A histidine on a beta strand, with a leucine and a methionine on the strands nearby, marks the site this nanobody is designed to cover. The target is a DUF4222 domain-containing protein from the TACK group of archaea.

Target sequence: MPRAPQSFTVRDVIVEIVEVMEHRTFTGQREYLVAYRIRDGRFISPVAHFICRSEQEFRRRLNEVVDHYYTLKPMLRGR

Starting nanobody: QVQLQESGGGLVQAGGSLRLSCAASGSTSGIIRMGWYRQAPGKEREFVAGIFSEGGTSYADSVKGRFTISRDNDTVYLQMNSLKPEDTAVYYCAAIVRRRSSPTTVTSYWGQGTQVTVSS

Here is the predicted structure of the unmutated complex.
Amino acid sequence: MPRAPQSFTVRDVIVEIVEVMEHRTFTGQREYLVAYRIRDGRFISPVAHFICRSEQEFRRRLNEVVDHYYTLKPMLRGR
Amino acid sequence: QVQLQESGGGLVQAGGSLRLSCAASGSTSGIIRMGWYRQAPGKEREFVAGIFSEGGTSYADSVKGRFTISRDNDTVYLQMNSLKPEDTAVYYCAAIVRRRSSPTTVTSYWGQGTQVTVSS
Repeated sequence: MPRAPQSFTVRDVIVEIVEVMEHRTFTGQREYLVAYRIRDGRFISPVAHFICRSEQEFRRRLNEVVDHYYTLKPMLRGR
Repeated sequence: QVQLQESGGGLVQAGGSLRLSCAASGSTSGIIRMGWYRQAPGKEREFVAGIFSEGGTSYADSVKGRFTISRDNDTVYLQMNSLKPEDTAVYYCAAIVRRRSSPTTVTSYWGQGTQVTVSS
């Protein structure tokens, strides 16, 4: 699993990992809570969070949050 | 829907102490973690401390040994000792809620922030 601080380039943006927290749910399942922000040039997004349970799921979530950012980019940046 | 209300900020001299509180209200049963972030002027918001509903805690390296997070029901406290001027920031409470419709999806709720100013 990735650790904070760490950054990933995805498409044309950088995802900065602010914190990664391992914990067990009430059912005993191991999960990681990831705090991140997106850096796109001078733009820096608010901190947001996702859950993952494996490194494969982390990569999937990373791509998902970037894809979502691109759907919102015209509204956030005014293009 | 979760509402967060911070309190306890203020002005304090270096070496002093403050205790922040964050009361959660609304649909709080899904909260899996509460914590504190802070943002100083001209800097990015950074993690300070967090506590999971299961009890686990974590701290940023810059505050370890000086700050203590604790929880009493839906209220989280941050005891800040040995304060330094570099601790000056707006402190934000955050609650991470697991959504009922998707067990791997979370929503983050934020408070409005409380100012902490540490004078030398």

Every structure and binding effect here is computed, so treat them as plausible estimates, not measurements. Residues are numbered sequentially along each chain, without an antibody numbering scheme. Each round changes the parent, the best design so far.

## Round 1: S108Q

What does S108Q do in CDR3? It is predicted to impair binding. The serine hydrogen-bonds to the target's H49, but with glutamine the nanobody cannot be placed reliably. The longer side chain may not fit, and serine stays.

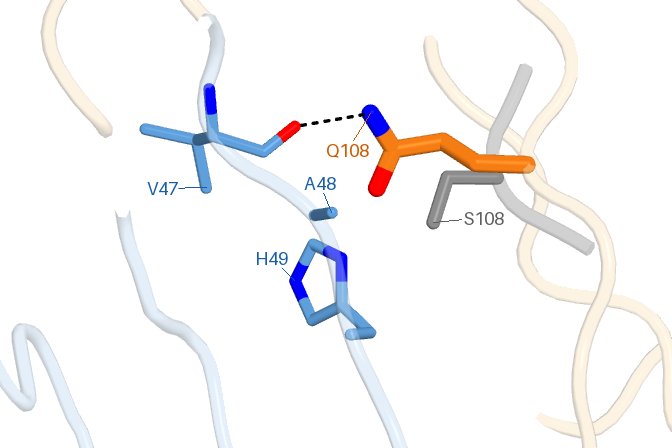
S108Q beside target V47, A48 and H49, with the old side chain gray, the new one orange and target residues blue. Each close-up shows one of several predicted models, with close polar atoms joined by dashes; only those that persist from model to model count as bonds in the text.

## Round 2: I96L

Does I96L, also in CDR3, make a difference? Predicted binding is about the same. Both isomers lie against the target's L33 and H49, so the position of the branch seems unimportant. The parent keeps isoleucine.

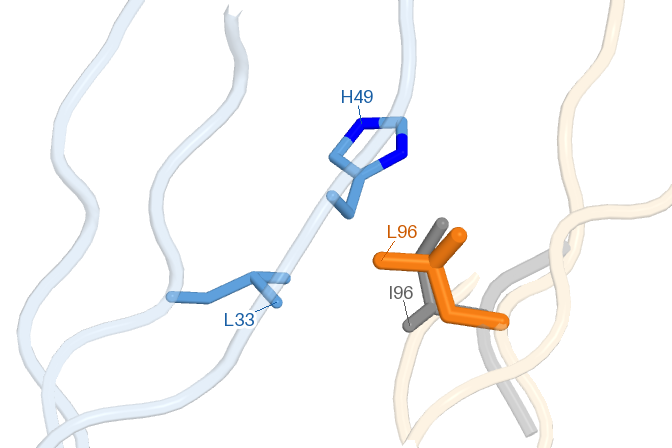
I96L with target L33 and H49.

## Round 3: R98A

What follows from R98A in CDR3? Predicted binding hardly moves. Alanine gives up a salt bridge to the target's E31, and the nanobody's T104 loses its hydrogen bond to target R61. Neither seems essential, perhaps because water competes for such partners. The change is not kept.

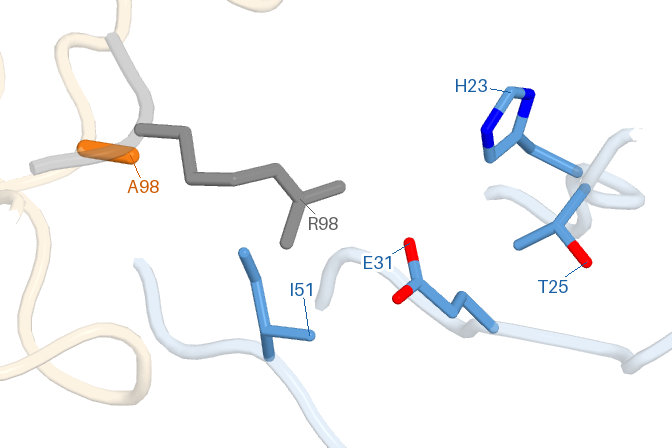
R98A with target H23, T25, E31 and I51.

## Round 4: V106Y

How does V106Y fare in CDR3? The variant is predicted to bind more weakly. Valine nestles against the target's H49, F50 and I51, whereas tyrosine leaves the binding arrangement uncertain. The ring is probably too bulky, and valine remains.

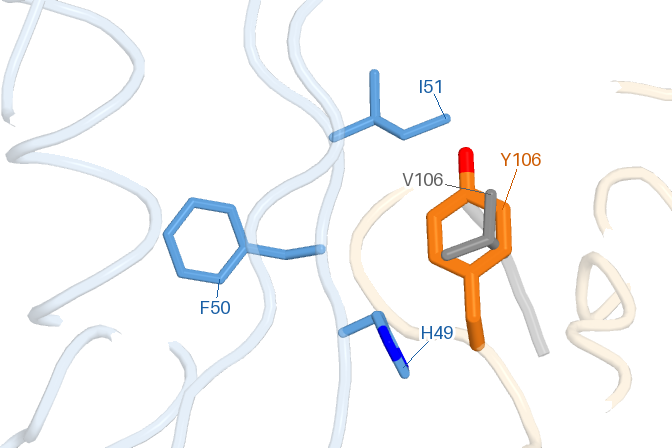
V106Y with target H49, F50 and I51.

## Round 5: F52Y and S58F

What do F52Y and S58F do together in CDR2? They leave predicted binding essentially unchanged. Tyrosine covers the target's M21, H23 and L33 as phenylalanine does, while the new ring at 58 rests on M21, which serine only grazes. Their separate effects are unknown, and neither is kept.

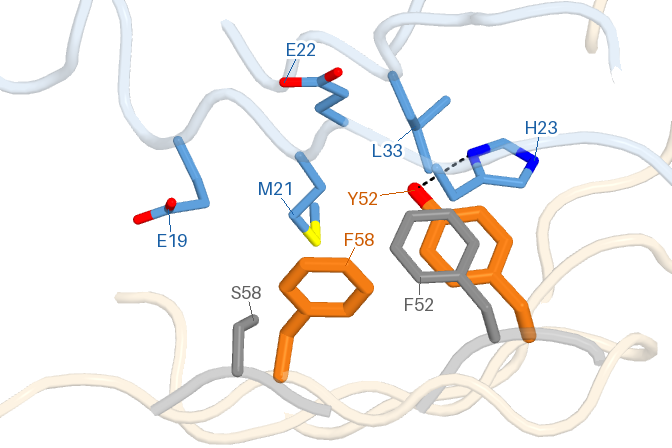
F52Y and S58F with target M21, H23 and L33.

## Round 6: S58P

And S58P by itself? It is predicted to bind much more tightly, and becomes the parent. Proline sits against the target's M21. The nanobody's R33 meanwhile leaves M21 for a salt bridge with target E19, which also gains a hydrogen bond from the nanobody's Y37. Phenylalanine reaches M21 too in round 5, so proline's advantage may come from its compact shape or a stiffer backbone.

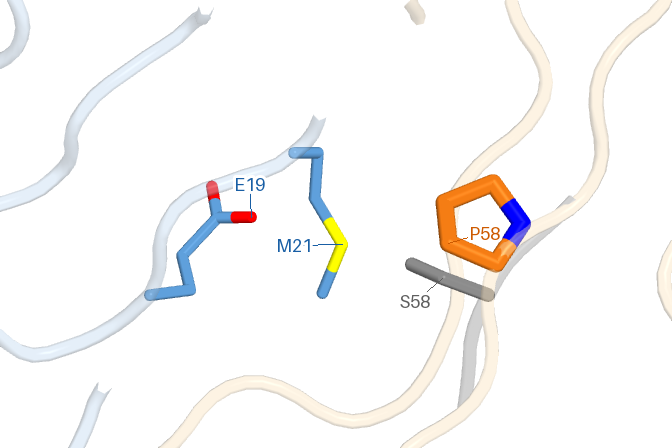
S58P with target E19 and M21.

## Round 7: R33Y

What happens with R33Y in CDR1? Predicted binding is stronger, and tyrosine is carried forward. The salt bridge to target E19 disappears, as does the hydrogen bond from the nanobody's Y37. In exchange, the ring keeps arginine's contact with target L33 and adds M21. Covering these greasy side chains appears to be worth more than the charge pair.

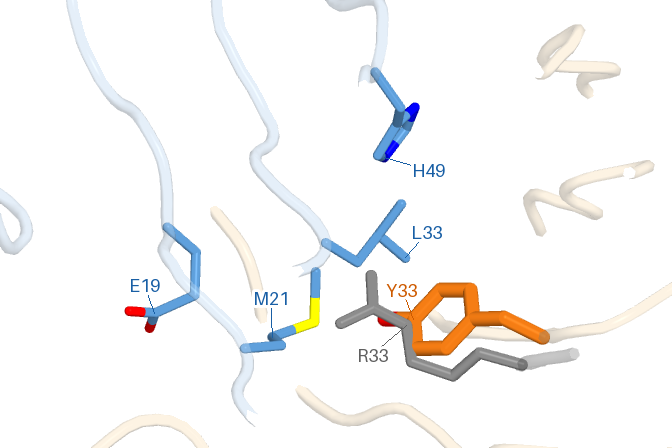
R33Y with target E19, M21, L33 and H49.

## Round 8: S53E

Does S53E in CDR2 matter? Predicted binding holds level. Glutamate leans on the target's loop residue F26, which serine only brushes in this parent, but the added contact brings no evident benefit. Serine stays.

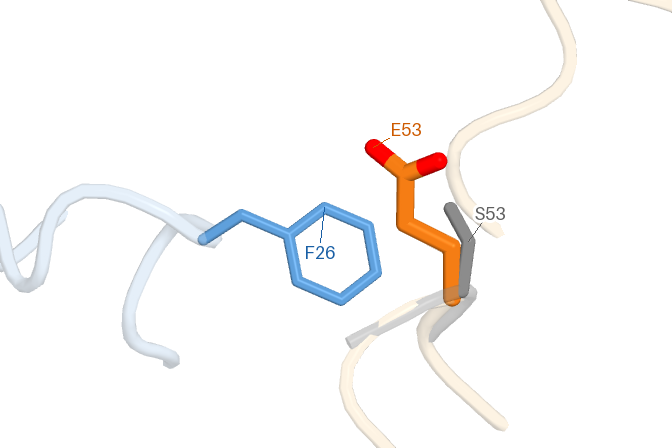
S53E with target F26.

## Round 9: S53Y

What about S53Y? Predicted binding is again much the same. Tyrosine finds no lasting contact, though the nanobody's E54 regains a hydrogen bond to the backbone of target F26. Position 53 looks tolerant, and the parent stands.

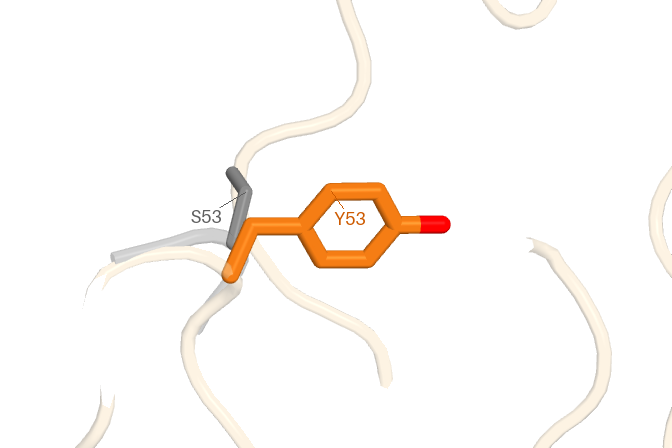
S53Y, with no target residue near enough to draw.

## Round 10: V106M

How does V106M compare? It is predicted to impair binding. Methionine reaches target F50 as well as H49 and I51, while the nanobody's Y37 loses touch with target A35. A long, flexible chain may fit less snugly than valine, which is retained.

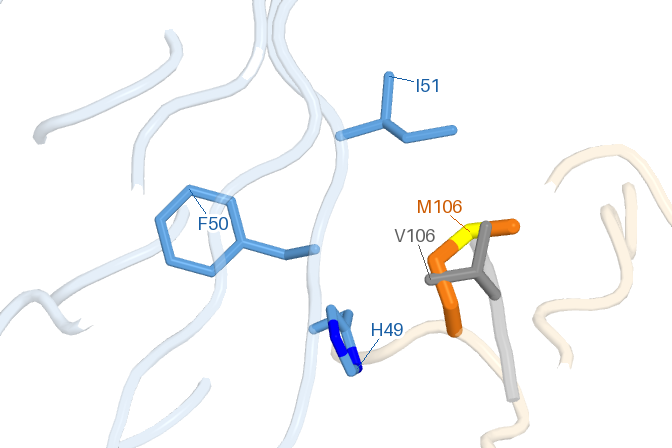
V106M with target H49, F50 and I51.

## Round 11: E54D and P58S

What comes of pairing E54D with P58S in CDR2? Predicted binding is weaker, so both are dropped. Aspartate loses glutamate's contact with target F26 and only skims H23 and R24, while serine has little hold on target M21. Round 6 makes the lost proline a likely cause, but aspartate's share is unknown.

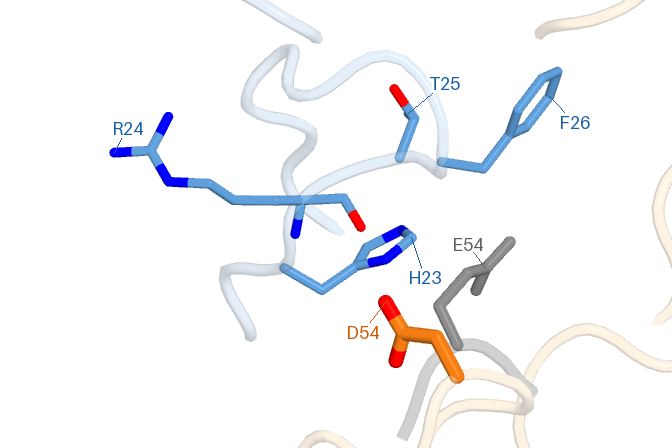
E54D with target H23, R24, T25 and F26.

## Round 12: F52Q

Where does F52Q lead? The variant is predicted to bind far more weakly. Glutamine still meets target H23 and hydrogen-bonds to the backbone of E22, but abandons M21 and L33. A polar bond seems a poor substitute for that hydrophobic cover, so phenylalanine stays.

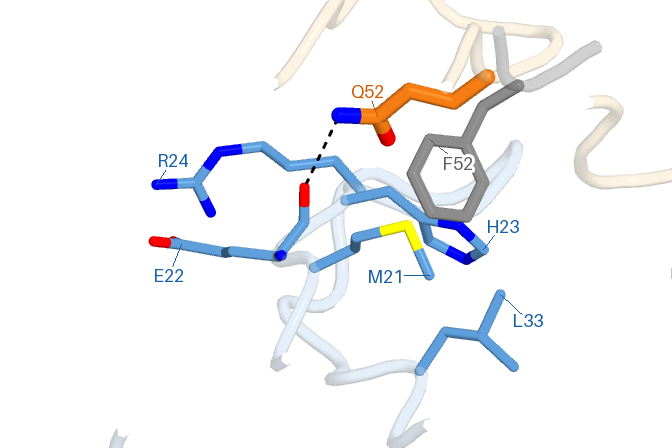
F52Q with target M21, E22, H23 and L33.

## Round 13: E54T and I96V

What do E54T in CDR2 and I96V in CDR3 bring? Together they are predicted to improve binding, and both enter the parent. Threonine keeps the contact with target F26, adds T25 and hydrogen-bonds to the backbone of R24. Valine, like isoleucine, touches target L33 and H49. The new contacts belong to threonine, but neither change is tested alone, so the credit cannot be divided.

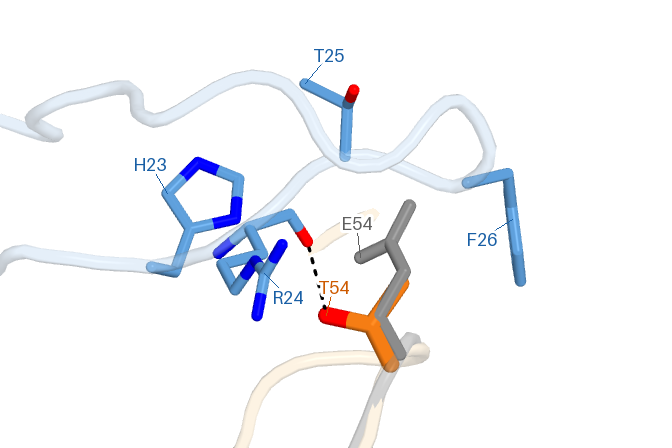
E54T with target R24, T25 and F26.

## Round 14: V96N

What is the effect of V96N? Predicted binding is much weaker. Asparagine does not maintain valine's contacts with target L33 and H49, and the nanobody's Y37 and V106 lose target A35 and F50, respectively. The amide is close to valine in size, so polarity is the likely problem. Valine remains.

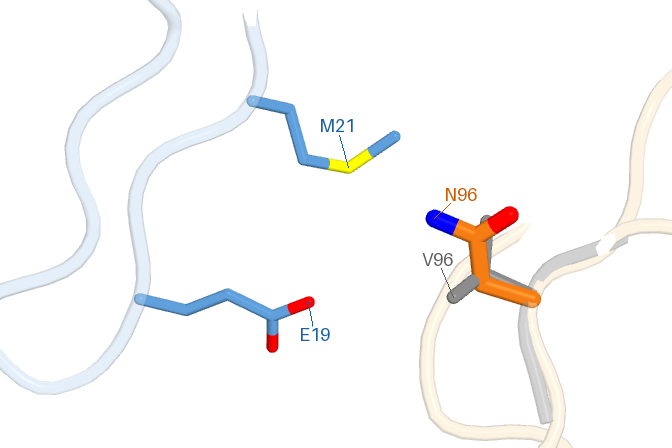
V96N with target E19 and M21, the old nanobody overlaid on the new pose.

## Round 15: V106R

How does V106R turn out? It is predicted to impair binding severely, and is discarded. Where valine fits against target H49, F50 and I51, arginine yields no dependable model of the complex. Both its length and its charge may be unwelcome here.

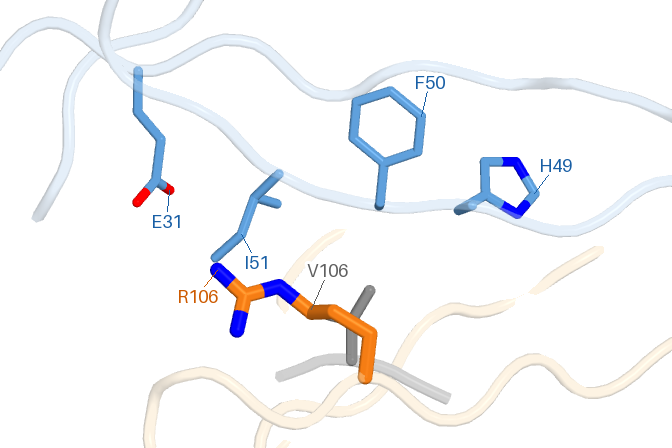
V106R overlaid on the parent's pose, with target E31, H49, F50 and I51.

## Round 16: T104Q

Does T104Q in CDR3 shift anything? Predicted binding stays about even. Threonine only glances off target I51, R53 and R61, while glutamine hydrogen-bonds to R61. As in round 3, a bond to this helix residue seems to count for little. Threonine stays.

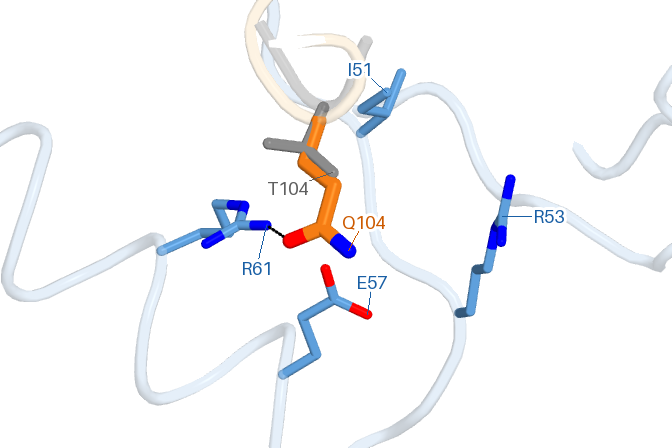
T104Q with target I51, R53 and R61.

## Round 17: V106I

And V106I? Predicted binding is comparable to the parent's. Isoleucine preserves the contacts with target H49, F50 and I51, although the nanobody's S108 loses its bond to the H49 backbone. Unlike tyrosine, methionine and arginine, it branches next to the backbone as valine does, which may explain the tolerance. The parent keeps valine.

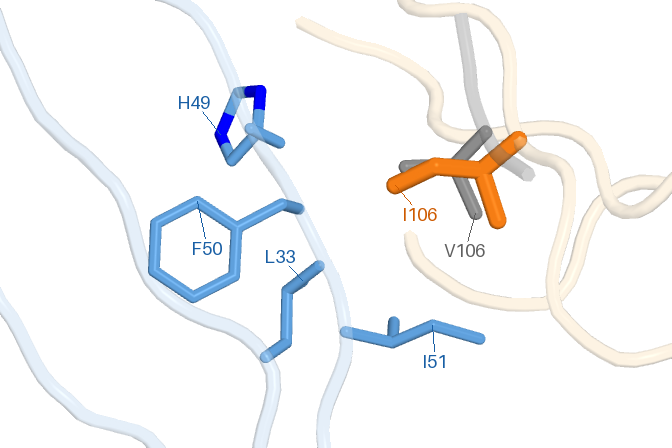
V106I with target H49, F50 and I51.

## Round 18: F52V

What does F52V do? It is predicted to bind much more weakly, and is not kept. Valine loses target M21 and L33 and scarcely reaches E22 and H23, while the nanobody's T54 slips off target T25 and F26. Hydrophobicity alone seems insufficient without the ring's breadth.

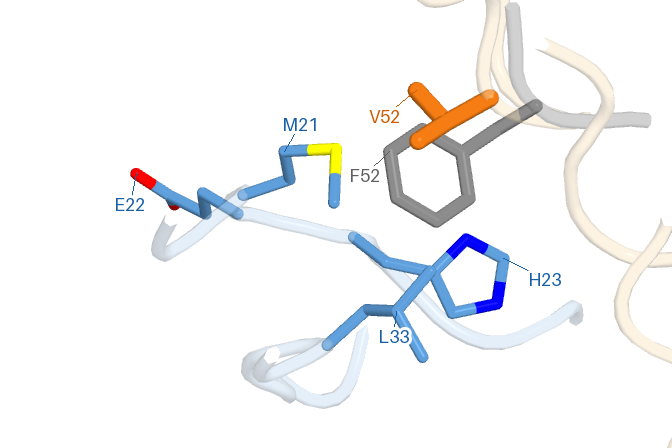
F52V with target M21, E22, H23 and L33.

## What this target wants

The best design comes from round 13 and carries R33Y, E54T, S58P and I96V. It is predicted to bind far more tightly than the start, with a confidently modelled interface.

Final nanobody: QVQLQESGGGLVQAGGSLRLSCAASGSTSGIIYMGWYRQAPGKEREFVAGIFSTGGTPYADSVKGRFTISRDNDTVYLQMNSLKPEDTAVYYCAAVVRRRSSPTTVTSYWGQGTQVTVSS

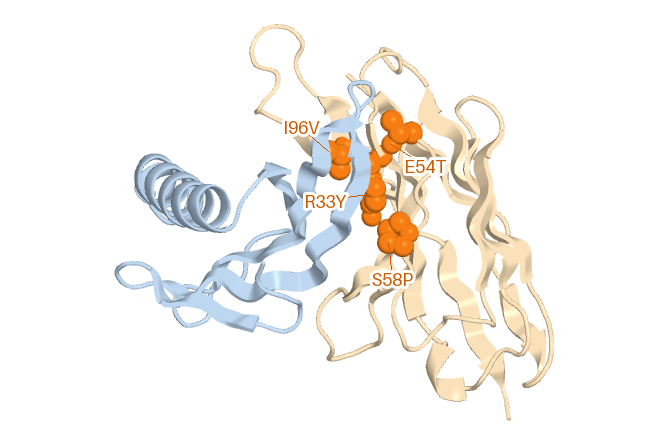
The final complex, with the target pale blue, the nanobody pale orange and the changed side chains as orange spheres.

The predictions favor covering the target's M21 and L33 with aromatic rings at nanobody positions 33 and 52, with proline at 58 beside M21. Around the target's H49, they favor an aliphatic residue at nanobody position 96, valine or isoleucine at 106, and serine over glutamine at 108. Threonine at 54 fits along target R24 to F26, though its support comes only from a paired change. The nanobody's framework residues Y37, E44, R45, F47 and W110 also meet the target, but go untested.

Nanobody positions 53, 98 and 104 appear forgiving, and salt bridges or extra hydrogen bonds are no sure route to better predicted binding. The changes to avoid, by these predictions, are losing the ring at 52, making 96 polar, and putting a long or bulky side chain at 106.